The target is the head decoration protein from Actinomycetes.

Target sequence: MTSIAVQSTEFQNDNRQWLLSPHGTDPGTTPSITLDVSTFTQATHYPNGFIVSGIVIAQITATKKYGPADSTATDGRQTLTPSTVGILFAGRKIPNLLDLTKDVGSALLVHGFVDPAKLPIANAAAGGGFLTTAARDALRLIHFAS

Starting binder sequence: SDEEKKELEKKIKKRLKEQVEFRMEKIKKSGDPKTFLQFKEDVEDSKKYIKEKNISDEVVQAFKDNIKEFKKFLKENGYDKYIKLYDEFN

Predicted complex (target, then binder):
Amino acid sequence: MTSIAVQSTEFQNDNRQWLLSPHGTDPGTTPSITLDVSTFTQATHYPNGFIVSGIVIAQITATKKYGPADSTATDGRQTLTPSTVGILFAGRKIPNLLDLTKDVGSALLVHGFVDPAKLPIANAAAGGGFLTTAARDALRLIHFAS
Amino acid sequence: SDEEKKELEKKIKKRLKEQVEFRMEKIKKSGDPKTFLQFKEDVEDSKKYIKEKNISDEVVQAFKDNIKEFKKFLKENGYDKYIKLYDEFN
Repeated sequence: MTSIAVQSTEFQNDNRQWLLSPHGTDPGTTPSITLDVSTFTQATHYPNGFIVSGIVIAQITATKKYGPADSTATDGRQTLTPSTVGILFAGRKIPNLLDLTKDVGSALLVHGFVDPAKLPIANAAAGGGFLTTAARDALRLIHFAS
Repeated sequence: SDEEKKELEKKIKKRLKEQVEFRMEKIKKSGDPKTFLQFKEDVEDSKKYIKEKNISDEVVQAFKDNIKEFKKFLKENGYDKYIKLYDEFN
């Protein structure tokens, strides 16, 4: 009972319309990161079972893993600095409904050209991950159109 | 430790219930066929996880109970044709 649909779903969910140019997106220029899936909110970040690219993410101080930038957090994601904030470059399917401990690997966009109007979380939402003024200021190597 | 494991299982059950309830609400508002297929994948991935790991009977039962509730919701809301996507747990 082999399923082909799993591969199709993954590719269909990450089109990066918010990214204006391939500049700054080579593998050597997008740091590898680990996402802490337990910090993401389904309704906001993976409504269709896929954590979408373009979420503003921030480092969890204790683990160095990443979750949505969130001013109400207490684990470090509330503090946005150039060294701890980025935009999620590669979307990822959640592991399953039960495994809150499985990390997923992804990449961090820290340099490049972004259309803020096309980011998946343009305004305040439950769970964070939107582009605040503080996040724009911390993302000093990203040019935001308009 | 046993205490850390119990706390993790409590969090898993809570998140599971929230995810199922969210999917039911989304279907009630829109009926989007994509939601049914994506949730089917999540259910199948969860079954695989259960088979591959030593998951406690309590968590497995919570999974079964939530899928049963979801299937009942589908029947009550006129989505009978999608119920078969969510097989009995094997």

All structures here were modeled, so every effect on binding is a prediction, not a measurement.

The first variant put arginine in place of Tyr49, in the binder's second helix, and computed binding was essentially unchanged. The tyrosine ring had rested against the target's Asn96, Leu98 and Asp99. Arginine could in principle pair with that aspartate, but the variant could not be placed reliably on the target. The parent sequence was kept.

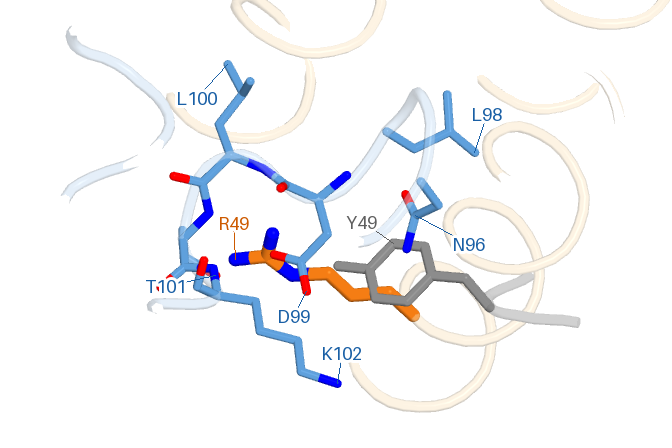
Arginine in place of Tyr49, overlaid on the earlier pose near target Asn96, Leu98 and Asp99, with the old side chain gray, the new one orange and target residues blue. These views use one predicted model apiece and draw its polar contacts as dashes; some don't hold up in repeat predictions, and the text doesn't count them.

With histidine in place of Gln19, in the first helix, computed binding went down. Glutamine had lain against the target's Gln42 and Leu97. The variant's position was uncertain, so it is only an inference that a rigid ring suited this spot less than a flexible amide.

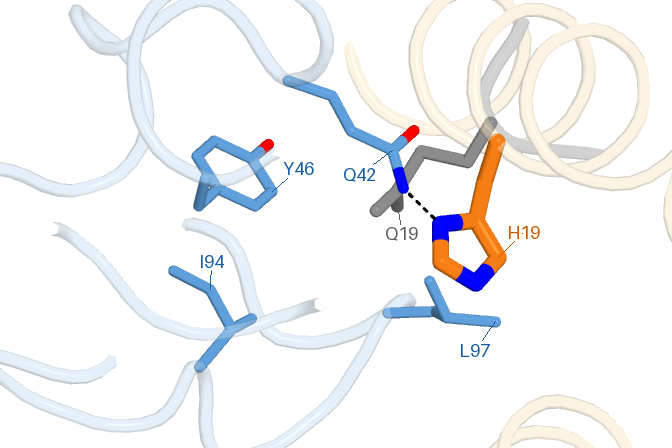
Histidine in place of Gln19, near target Gln42 and Leu97.

A variant with valine in place of Ile12 and isoleucine in place of Arg15 ranked lower. In the first helix, Ile12 had touched the target's Leu98 and Leu100, while Arg15 had touched Leu100 and hydrogen bonded to the target's Tyr46 and Phe40 backbone. An isoleucine side chain cannot form such bonds, but no dependable model emerged, and either mutation could have been responsible.

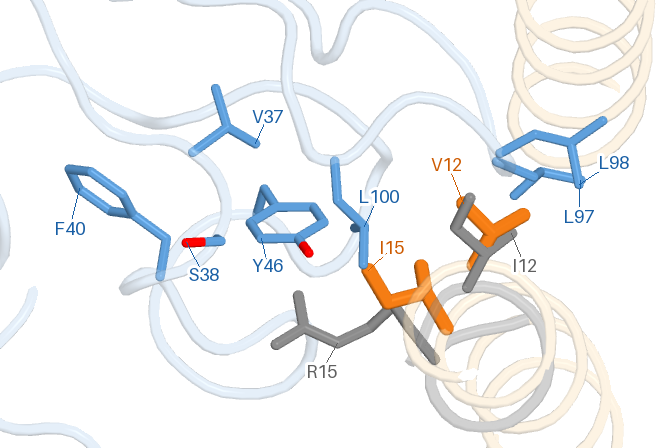
Valine and isoleucine in place of Ile12 and Arg15, overlaid on the earlier pose near target Phe40, Tyr46, Leu98 and Leu100.

The predicted effect of glutamate in place of Gln19 was negative. Glutamate keeps glutamine's shape but gains a charge and loses the ability to donate hydrogen bonds, which may have been unfavorable beside the target's Gln42 and Leu97. Its own contacts could not be established.

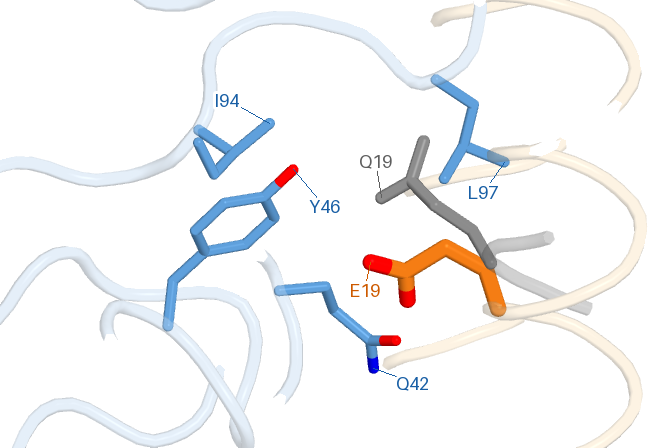
Glutamate in place of Gln19, near target Gln42 and Leu97.

Tryptophan in place of Ile12 ranked lower. The large indole may not have fitted where isoleucine had met the target's Leu98 and Leu100, although the modeled complex was too uncertain to show this.

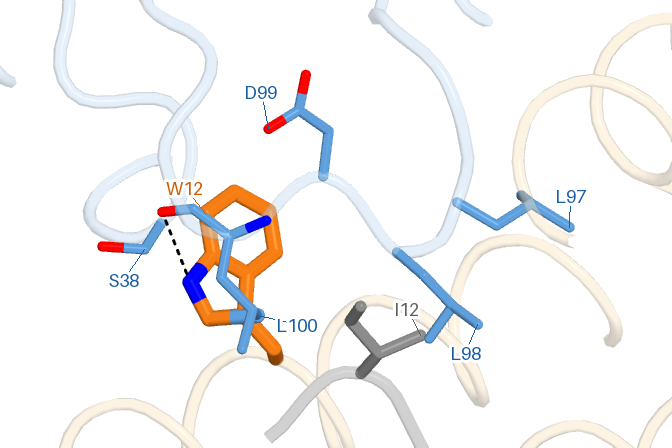
Tryptophan in place of Ile12, near target Leu98 and Leu100.

Computed binding went up with glutamate in place of Asp42, in the second helix. Aspartate had formed a salt bridge with the target's Lys93 and touched Leu97. Glutamate, one methylene longer, kept the Leu97 contact but traded the salt bridge for a hydrogen bond to the target's Gln42. The binder shifted, and its Arg15 moved from the target's Leu100 to Leu98 and bonded to the Val37 backbone. The extra reach may have allowed a better seating overall. This variant became the parent sequence.

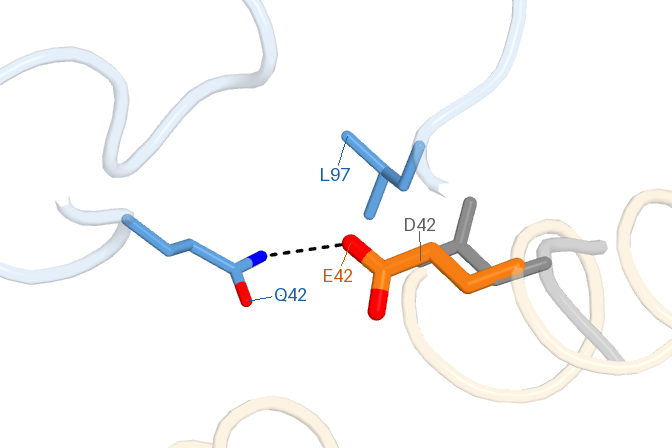
Glutamate in place of Asp42, with the old binder overlaid on the new pose, near target Gln42 and Leu97.

Glutamate in place of Pro33, also in the second helix, had a positive predicted effect. Neither residue made lasting contact with the target. Elsewhere, the binder's Lys26 gained hydrogen bonds to the target's Asn48 and Pro47 backbone, and the binder's Gln38 bonded to that backbone too. Proline constrains a chain, so its removal may have let the helix settle differently. The mutation joined Glu42 in the parent sequence.

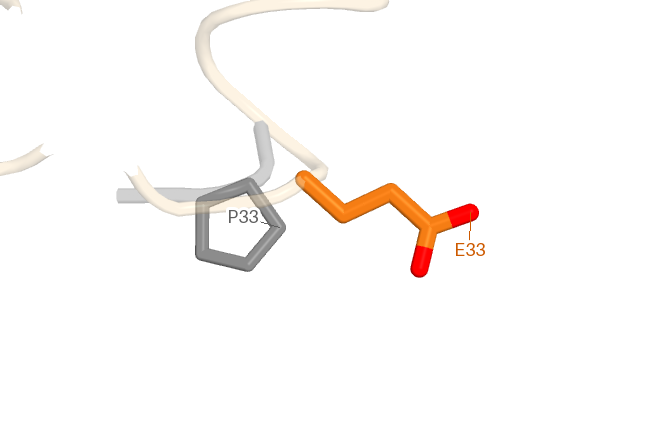
Glutamate in place of Pro33, with the old binder overlaid on the new pose and no target residue near enough to draw.

On this new parent, histidine in place of Gln19 ranked far lower. Glutamine had only grazed the target's Gln42 and Leu97, whereas histidine pressed against Leu97. The binder's Arg15 lost its hydrogen bonds to the target's Phe40 and Leu97 backbones, and its Lys26 lost the bond to Pro47. The ring seemed to gain its contact at its neighbors' expense.

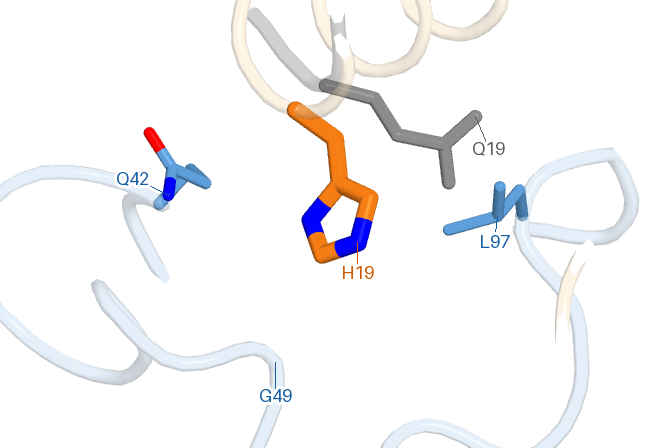
Histidine in place of Gln19, with the old binder overlaid on the new pose, near target Gln42 and Leu97.

When histidine in place of Gln19 was combined with phenylalanine in place of Ile55, computed binding went down sharply. Histidine again met the target's Leu97, while binder position 55, in a loop, stayed clear of the target. The binder shifted, losing contacts from its Leu8 to Thr101, Ile12 to Leu100 and Arg15 to Phe40. Histidine alone had caused a large drop, so it was the likelier cause.

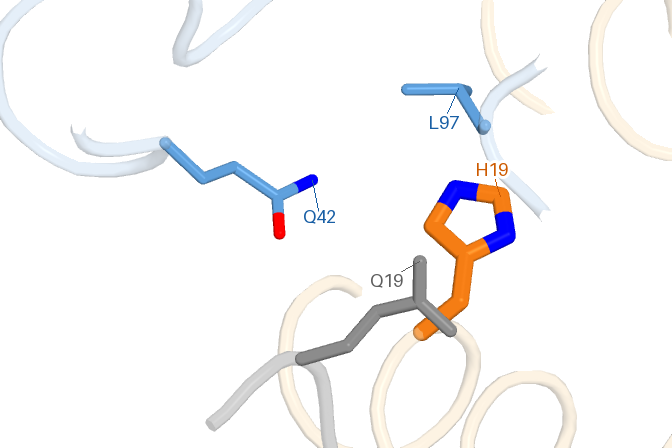
Histidine in place of Gln19, near target Gln42 and Leu97.

Lysine in place of Val60, in the third helix, ranked lower. Neither side chain engaged the target, yet the binder moved and lost the same three contacts. Replacing a hydrophobic residue with a charged one may have disturbed the binder's own packing, but the interface offered no direct explanation.

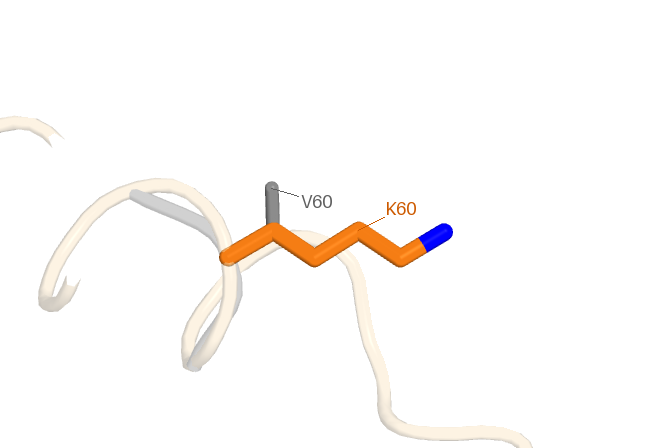
Lysine in place of Val60, with the old binder overlaid on the new pose and no target residue near enough to draw.

For histidine in place of Gln19 together with asparagine in place of Ser46, the predicted effect was strongly negative. The serine, in the binder's second helix, had touched the target's Leu98. Neither new side chain could be located with confidence, and since histidine could account for the drop, the result said little about asparagine.

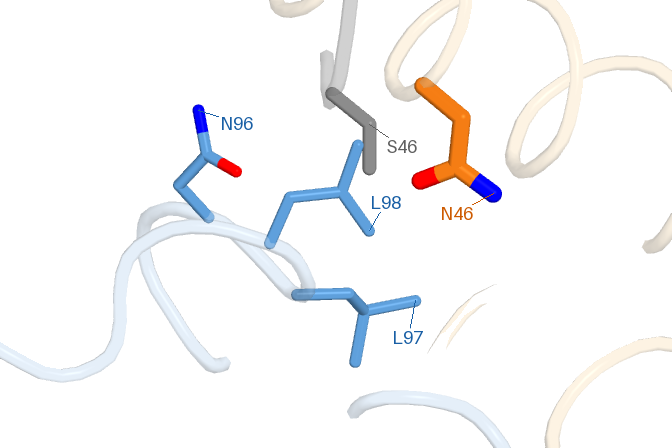
Asparagine in place of Ser46, near target Asn96, Leu97 and Leu98.

Phenylalanine in place of Ile12 sent computed binding far down. Isoleucine had touched both Leu98 and Leu100 of the target, but the ring met only Leu98. The binder shifted, and its Gln38 lost the hydrogen bond to the target's Pro47, among other changes. Together with the tryptophan result, this suggested that the site suited aromatic bulk poorly.

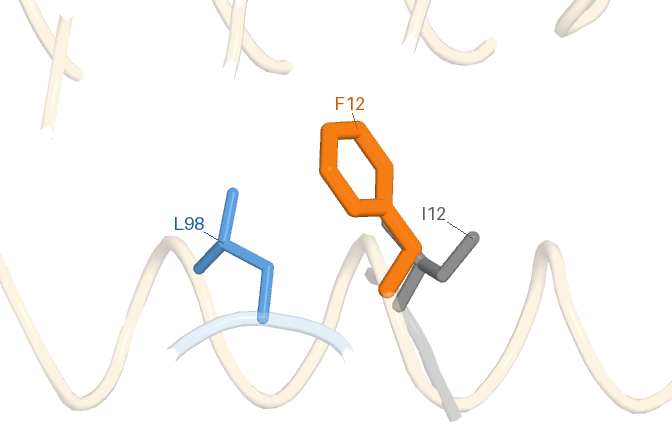
Phenylalanine in place of Ile12, with the old binder overlaid on the new pose, near target Leu98.

With arginine in place of Lys5, the variant ranked about level with the parent sequence, which was retained. This exchange early in the first helix preserved the positive charge, and neither residue held a contact with the target.

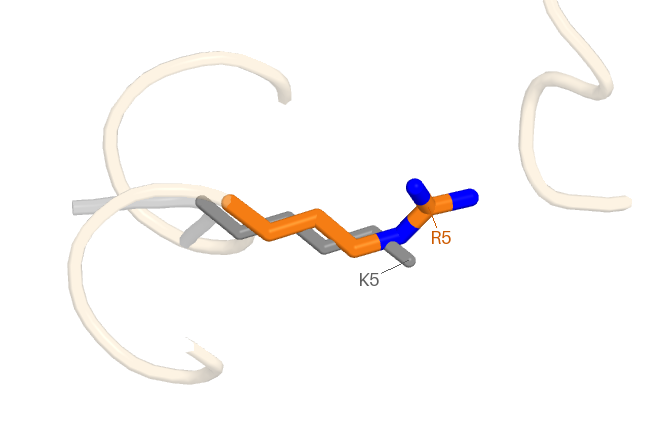
Arginine in place of Lys5, with no target residue near enough to draw.

Valine in place of Ile12, this time alone, had a negative predicted effect. One carbon smaller, valine still touched the target's Leu100 but no longer reached Leu98. With smaller and larger residues both ranking lower, the position appeared to select for size and shape as well as hydrophobicity.

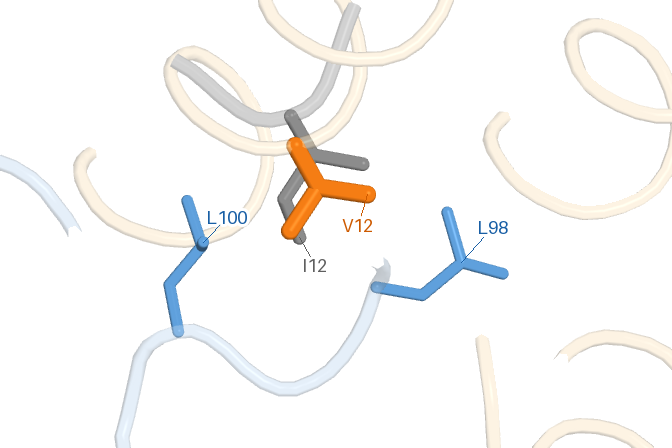
Valine in place of Ile12, near target Leu98 and Leu100.

Computed binding went down with leucine in place of Lys26 and isoleucine in place of Glu41. Lys26, in the first helix, had hydrogen bonded to the target's Asn48 and Pro47 backbone, and Glu41, in the second, had formed a salt bridge with the target's Lys93. Neither nonpolar replacement kept a steady contact, and the binder shifted. The lost polar interactions were a plausible cause, though the two mutations could not be separated.

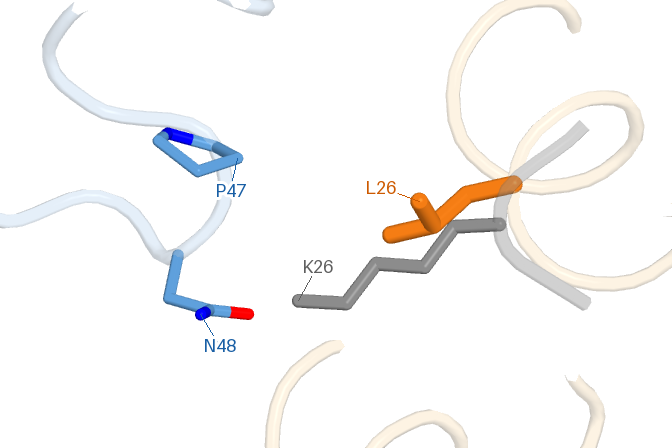
Leucine in place of Lys26, near target Pro47 and Asn48.

Isoleucine in place of Leu16, paired with phenylalanine in place of Lys26, had a neutral predicted effect. Like the leucine, isoleucine touched the target's Leu98 from the first helix. Phenylalanine gave up lysine's hydrogen bonds but lay against the target's Pro47 and Asn48 in a shifted pose. Aromatic rings often pack well with proline, which may have compensated. Neither mutation was carried forward.

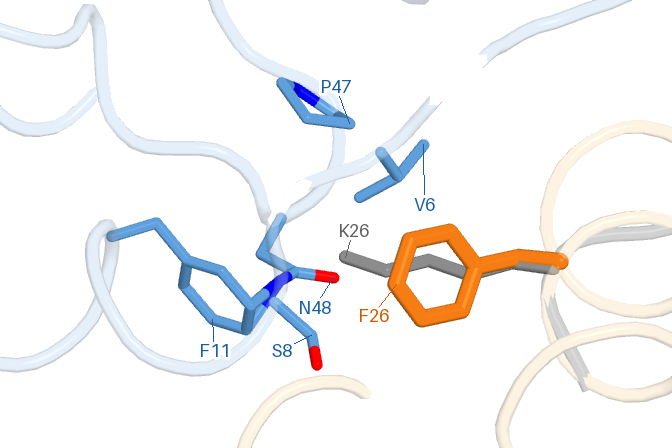
Phenylalanine in place of Lys26, with the old binder overlaid on the new pose, near target Pro47 and Asn48.

Threonine in place of Lys11, in the first helix, left computed binding about the same and was not kept. Lysine had brushed the target's Ser38 and Leu100, and threonine only brushed Leu98. The binder's Leu8, Ile12 and Arg15 again lost their respective contacts with Thr101, Leu100 and Phe40, so those losses alone were a poor guide to outcome.

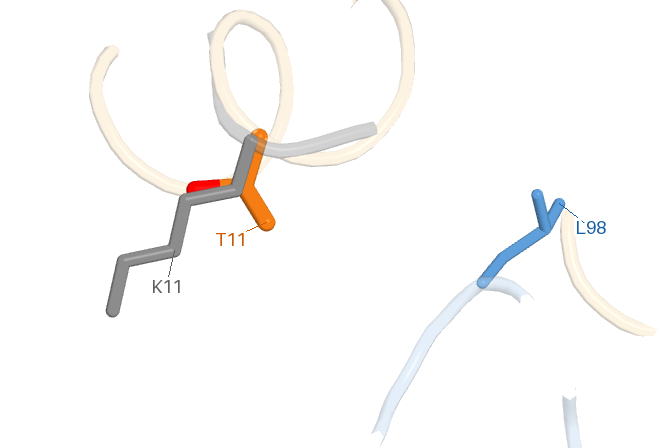
Threonine in place of Lys11, with the old binder overlaid on the new pose, near target Leu98.

A variant with asparagine in place of Ser46 and phenylalanine in place of Ile55 ranked higher. Asparagine kept serine's contact with the target's Leu98, and phenylalanine remained off the interface. The binder's Ile12 traded Leu100 for Asp99, while its Arg15 traded the Phe40 bond for one to the target's Gln42 and gained contact with Leu98. These changes did not reveal which mutation helped. Both had previously appeared only alongside histidine at position 19, and both now entered the parent sequence.

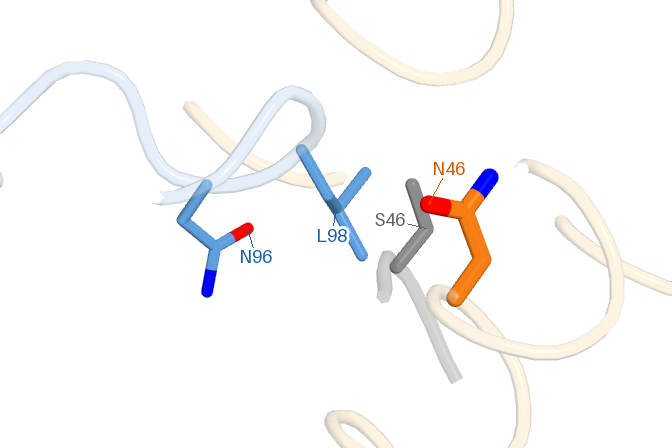
Asparagine in place of Ser46, near target Asn96 and Leu98.

Computed binding held steady with isoleucine in place of Leu16 on its own. Both isomers touched the target's Leu98, suggesting that this position tolerated a change in branching. The parent sequence kept its leucine.

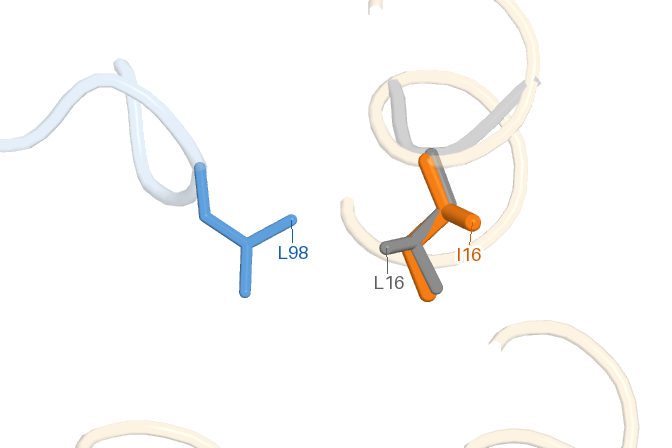
Isoleucine in place of Leu16, with the old binder overlaid on the new pose, near target Leu98.

The best design carried Glu33, Glu42, Asn46 and Phe55. It ranked far higher than the starting binder, and its interface was predicted with confidence.

Final binder sequence: SDEEKKELEKKIKKRLKEQVEFRMEKIKKSGDEKTFLQFKEEVEDNKKYIKEKNFSDEVVQAFKDNIKEFKKFLKENGYDKYIKLYDEFN

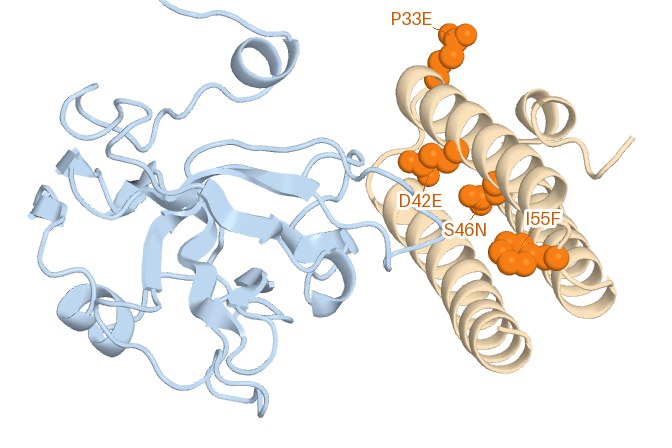
The whole final complex, with the target pale blue, the binder pale orange and the side chains that differ from the start as orange spheres.

The predictions favored a binder that surrounded the target's Leu97 and Leu98 loop with two helices. Binder residues Ile12, Leu16, Asn46 and Ile50 gathered around Leu98, with Glu42 against Leu97 and Tyr49 against Asn96 and Asp99. Position 12 did best with isoleucine, while position 16 accepted leucine or isoleucine. Glutamate outranked aspartate at 42, and asparagine at 46 was supported only in combination with Phe55.

Polar side chains secured the edges in the final model. The binder's Arg15 hydrogen bonded to the target's Gln42, Tyr46 and Leu97 backbone, and its Gln19 donated a bond to that same backbone. At a second patch, the binder's Phe22 covered the target's Gln42, Ala43 and Pro47, while Lys26 bonded to Pro47 and Asn48, a place where an aromatic ring also seemed tolerable. Away from the interface, the predictions preferred glutamate to proline at binder position 33. They argued against valine or aromatic residues at 12, histidine or glutamate at 19, lysine at 60, and making positions 26 and 41 both aliphatic.